Shaping a minibinder for a bacterial HicB family protein

The site on this bacterial HicB family protein poses a mixed chemical problem. Its aromatic rings lie among lysines and polar loops, so a binder has to cover nonpolar surface without stranding charges or backbone groups that would otherwise bond to water. Here a 92-residue minibinder is changed step by step, with each variant made from the best design so far. All structures and changes in binding are computed predictions, not measurements.

Target sequence: MNYSTYKIKYQFDKETGQVTAEVPSLNYLSSFGKNFKQAEANIKEAIQAYLEALAKEHAPVPAEDRPRWGTFIKVPTPASSRYAFA

Starting binder: GDPYAWLDDMSDEELEEQLEDTEERIARLKAIGERYKANPPEDENGVSLLNDPEYAREAEEEVILTPEKTRRDYEEVVRRIRALLAERRAAQ

In the starting model, binder W6 lies against target F12 and the loop from E15 to G17. On the binder's second helix, D21 hydrogen-bonds to the backbone of target F36 and K37, while R25 rests against target Y10 and F36. The third helix covers target F12 and W69, and its E62 and D73 form salt bridges with target K7 and K14, respectively.

The first variant is W6F/D21A, and predicted affinity falls. Binder F6 still meets target F12 but lacks the indole NH that bonded to the backbone of target K14. Binder A21 touches only target N35, giving up both backbone hydrogen bonds. Either loss could be responsible, and the starting design stays.

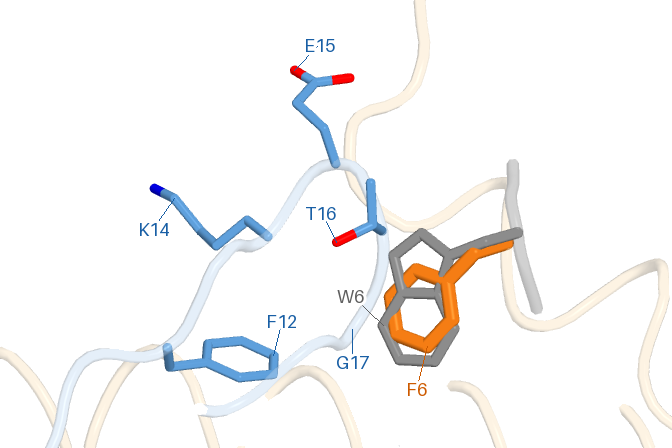
Binder W6F beside target F12 and K14 to G17, with the old side chain gray, the new one orange and target residues blue. Throughout, dashed lines are the polar contacts of just the one model drawn; the text counts only contacts that most of the models share.

With W6F/Y55I, predicted affinity is about unchanged. Binder position 6 again loses its hydrogen bond, but I55 settles against target W69, which the tyrosine only grazed. Binder P3 and E62 also gain hydrogen bonds to target E15 and W69, respectively. Gains may offset the loss, and neither replacement is kept.

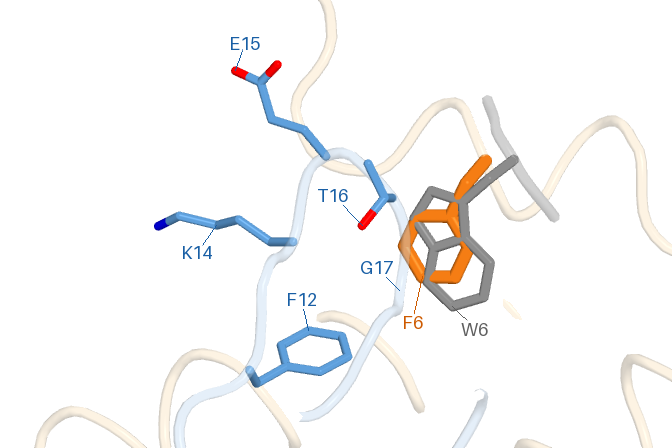
Binder W6F with target F12 and the loop from K14 to G17.

W6T/Y74F is far inferior by the score. The binder can no longer be placed reliably, so its new contacts are unknown. Binder W6 and Y74 both covered target F12, and threonine is plausibly too small to stand in for tryptophan, although the lost tyrosine hydroxyl may also matter.

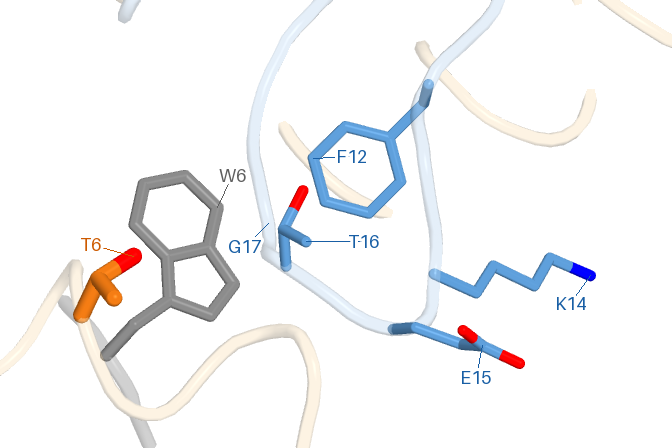
Binder W6T shown with target F12 and K14 to G17.

For D21L/E62Q, predicted affinity falls steeply, and again no dependable bound structure emerges. Leucine cannot accept the hydrogen bonds that binder D21 took from the target backbone, and neutral glutamine cannot form a salt bridge with target K7. Removing two polar anchors at once is a likely cause.

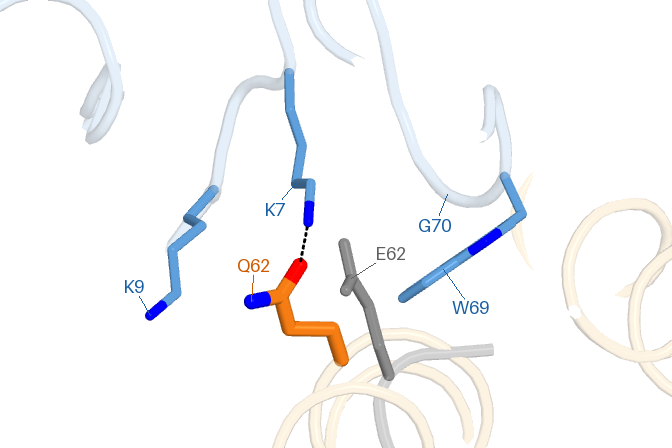
Binder E62Q shown with target K7, K9, W69 and G70.

Next comes R28E/I32E, and predicted affinity rises. Binder I32 simply leaned on target G70, whereas E32 keeps that contact and hydrogen-bonds to the G70 backbone and to target T71. Binder position 28 gives up its salt bridge with target E40 and most of its contact with target F36, while binder E24 gains a salt bridge with target K37. A carboxylate seems to suit the polar loop, though the two effects cannot be separated. This becomes the best design so far.

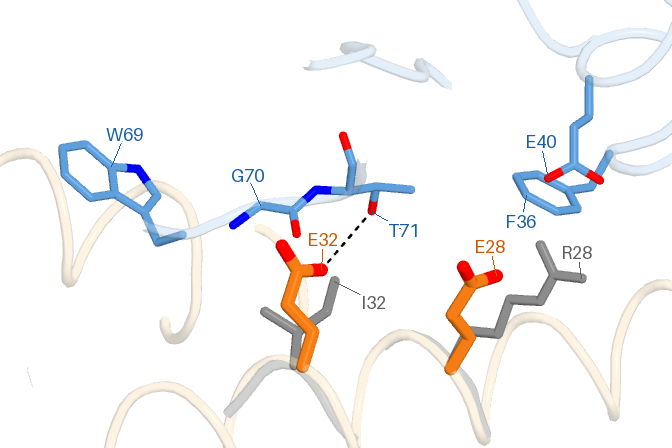
Binder I32E and R28E with target F36, E40, W69, G70 and T71.

R25N/E62K makes predicted affinity fall sharply. With no trustworthy model of the complex, only the old contacts offer clues. Asparagine may be too short to reach target F36 as binder R25 did, and K62 puts a positive charge where a glutamate paired with target K7.

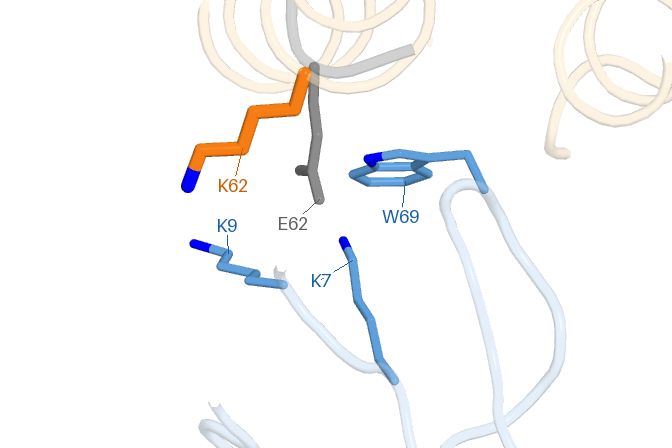
Binder E62K, laid onto the earlier design's pose, with target K7, K9 and W69.

D2G/Y55I is superior by the score. Binder I55 lies against target W69, as the tyrosine by now also did. Binder G2 brushes target E15, where D2 had no lasting contact, and binder Y4 gains a backbone hydrogen bond with target K14, while W6 slips off target E15. Glycine may let the binder's N terminus settle by adding flexibility or removing a charge near that glutamate, but neither replacement is tested alone. Both are carried forward.

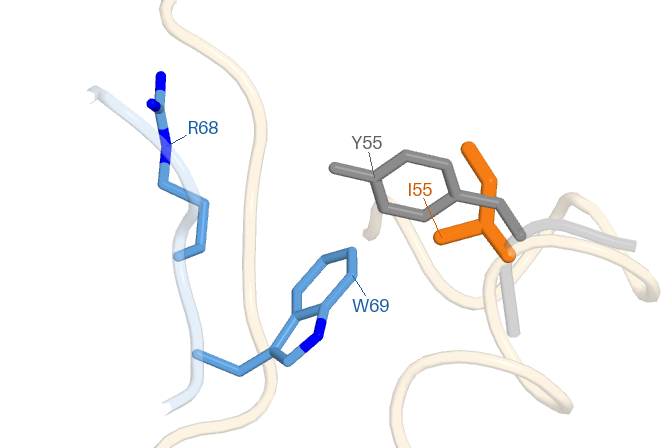
Binder Y55I beside target R68 and W69.

With D21T/P41D, predicted affinity falls. Binder T21 retains the hydrogen bond to the backbone of target K37 but loses the one to F36, suggesting that a hydroxyl does only part of the carboxylate's job. Binder position 41 also trades contact with target W69 for target R68, which may add to the cost.

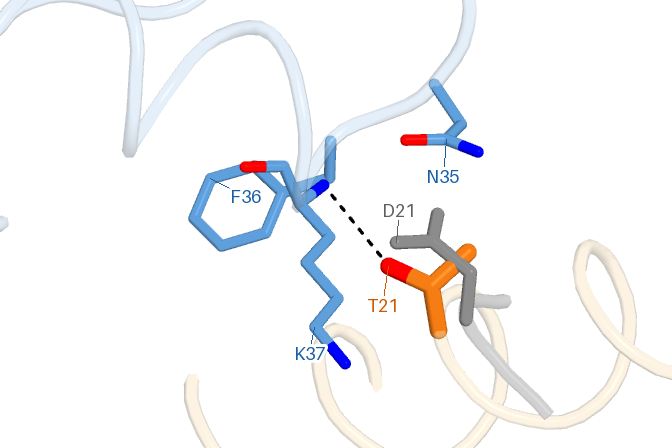
Binder D21T beside target N35, F36 and K37.

W6F/R25Q proves far inferior by the score. Binder F6 again forfeits the bond to target K14, and although Q25 still touches target F36, binder E32 loses its hydrogen bond to target T71. Since W6F was tolerated alongside Y55I, suspicion falls on the loss of arginine, but the backgrounds differ and the inference is tentative.

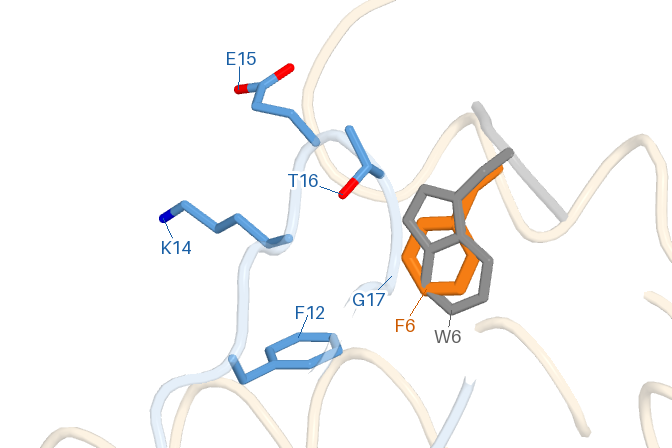
Binder W6F next to target F12, K14, E15, T16 and G17.

I55L/E58R leaves predicted affinity roughly level and is not kept. Binder L55 only skims target W69, R58 loses the glutamate's faint contact with it, and binder Y36 also leaves that ring. These particular contacts apparently contribute little, or something unseen compensates.

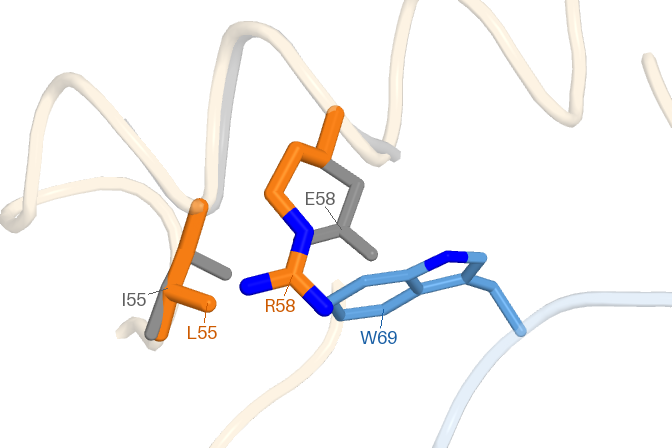
Binder I55L and E58R with target W69.

With R35E/T70D, predicted affinity rises, giving a new best design so far. Neither binder position holds a stable contact with the target before or after, so direct contacts do not explain the result. Elsewhere, binder R25 regains target Y10 and hydrogen-bonds to target T71, against which binder E32 now also rests. The added negative charge may complement this lysine-rich site, or it may shift neighbouring side chains.

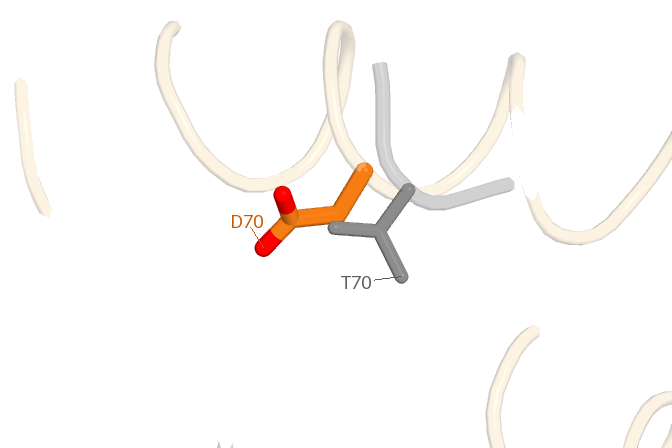
Binder T70D, with no target residue near enough to be drawn.

W6Q/E58I is inferior by the score. Binder Q6 still reaches target T16 and G17 but loses both target F12 and the hydrogen bond to K14, and binder P3 comes away from the same loop. Binder position 58 remains marginal at target W69, so the missing indole is the likelier explanation.

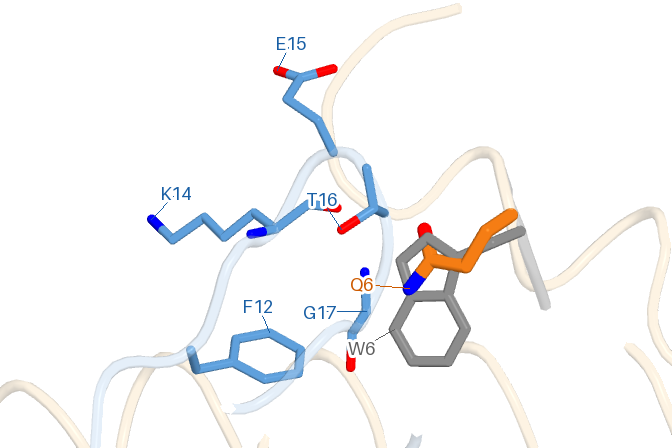
Binder W6Q beside target F12 and K14 to G17.

For E32Y/D73K, predicted affinity falls. Binder Y32 reaches target W69 and bonds to the G70 backbone, but it abandons target T71. Binder K73 loses the salt bridge with target K14 and brings a like charge to that region. The new aromatic contact seems insufficient to repay these polar losses.

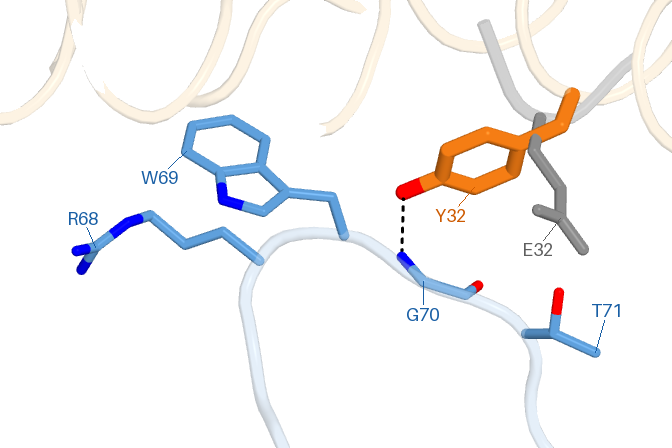
Binder E32Y with target R68, W69, G70 and T71.

R25Y/Y74V comes out inferior by the score. Binder Y25 keeps contact with target Y10 and F36 but lacks arginine's hydrogen bond to target T71. Binder V74 touches target F12 and F36, as the tyrosine did, though with a smaller side chain. The missing bond or thinner coverage of the rings could account for the result.

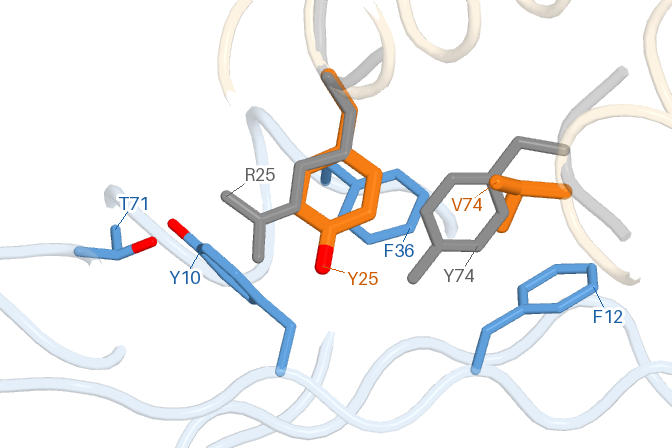
Binder R25Y and Y74V among target Y10, F12, F36 and T71.

With P3V/D21N, predicted affinity falls. Binder N21 has nearly the shape of aspartate, yet it holds only the backbone bond to target F36 and loses that to K37. Binder V3 keeps target K14 but loses E15. As with threonine, a neutral side chain at position 21 makes just one of the two bonds, which may be the main cost.

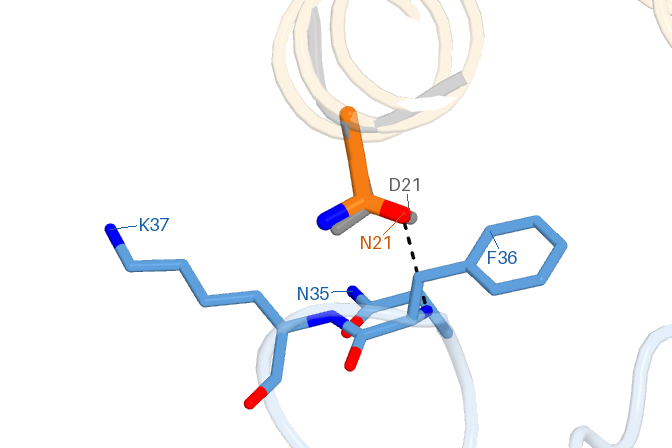
Binder D21N beside target N35, F36 and K37.

R25N/Y74I is far inferior by the score. Binder N25 retains target F36 but reaches neither Y10 nor T71. Binder I74 still meets target F12 and F36, while binder D73 loses its salt bridge with target K14. Shortening residue 25 probably removes a link between separate parts of the site, though I74 may share the blame.

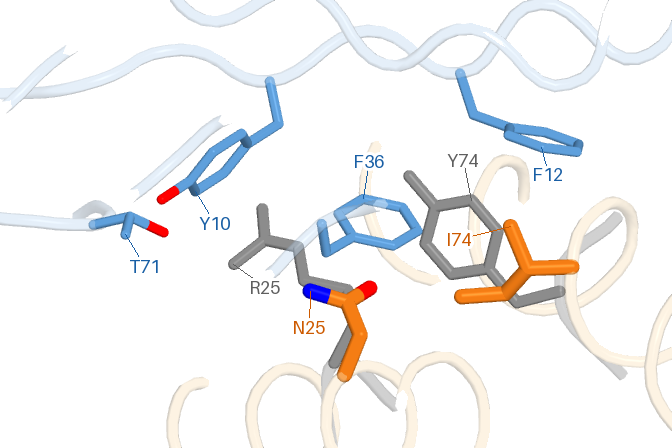
Binder R25N and Y74I among target Y10, F12, F36 and T71.

The best design overall carries D2G/R28E/I32E/R35E/Y55I/T70D. Its predicted affinity is far above that of the start, and its interface is modelled with confidence.

Final binder: GGPYAWLDDMSDEELEEQLEDTEERIAELKAEGEEYKANPPEDENGVSLLNDPEIAREAEEEVILTPEKDRRDYEEVVRRIRALLAERRAAQ

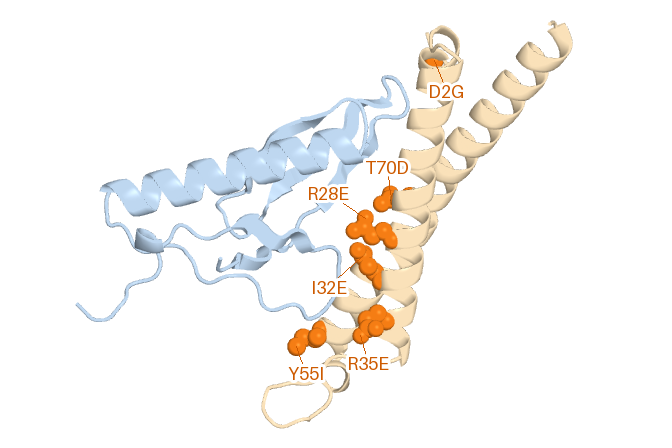
The whole final complex, with the target pale blue, the binder pale orange and side chains that differ from the start as orange spheres.

The predictions favor a binder that combines aromatic coverage with well-placed polar groups, although paired replacements make each preference an inference. At binder position 6 they favor tryptophan, which covers target F12 and donates a hydrogen bond to the K14 backbone. At 21 they favor aspartate, which accepts bonds from the backbone of both target F36 and K37. At 25 they favor arginine, long enough to lie along target Y10 and F36 and still reach T71.

Around these, the favored binder places carboxylates: E32 at target G70 and T71, E62 at target K7 and D73 at target K14. Binder P41, I55, A59 and V63 supply nonpolar surface for target W69, with some latitude at 55, while binder Y74 and V77 cover target F12. Extra negative charge just outside the interface may help. The predictions argue against shrinking binder W6 or Y74, replacing R25, neutralizing D21, or putting lysine where a binder carboxylate meets a target lysine.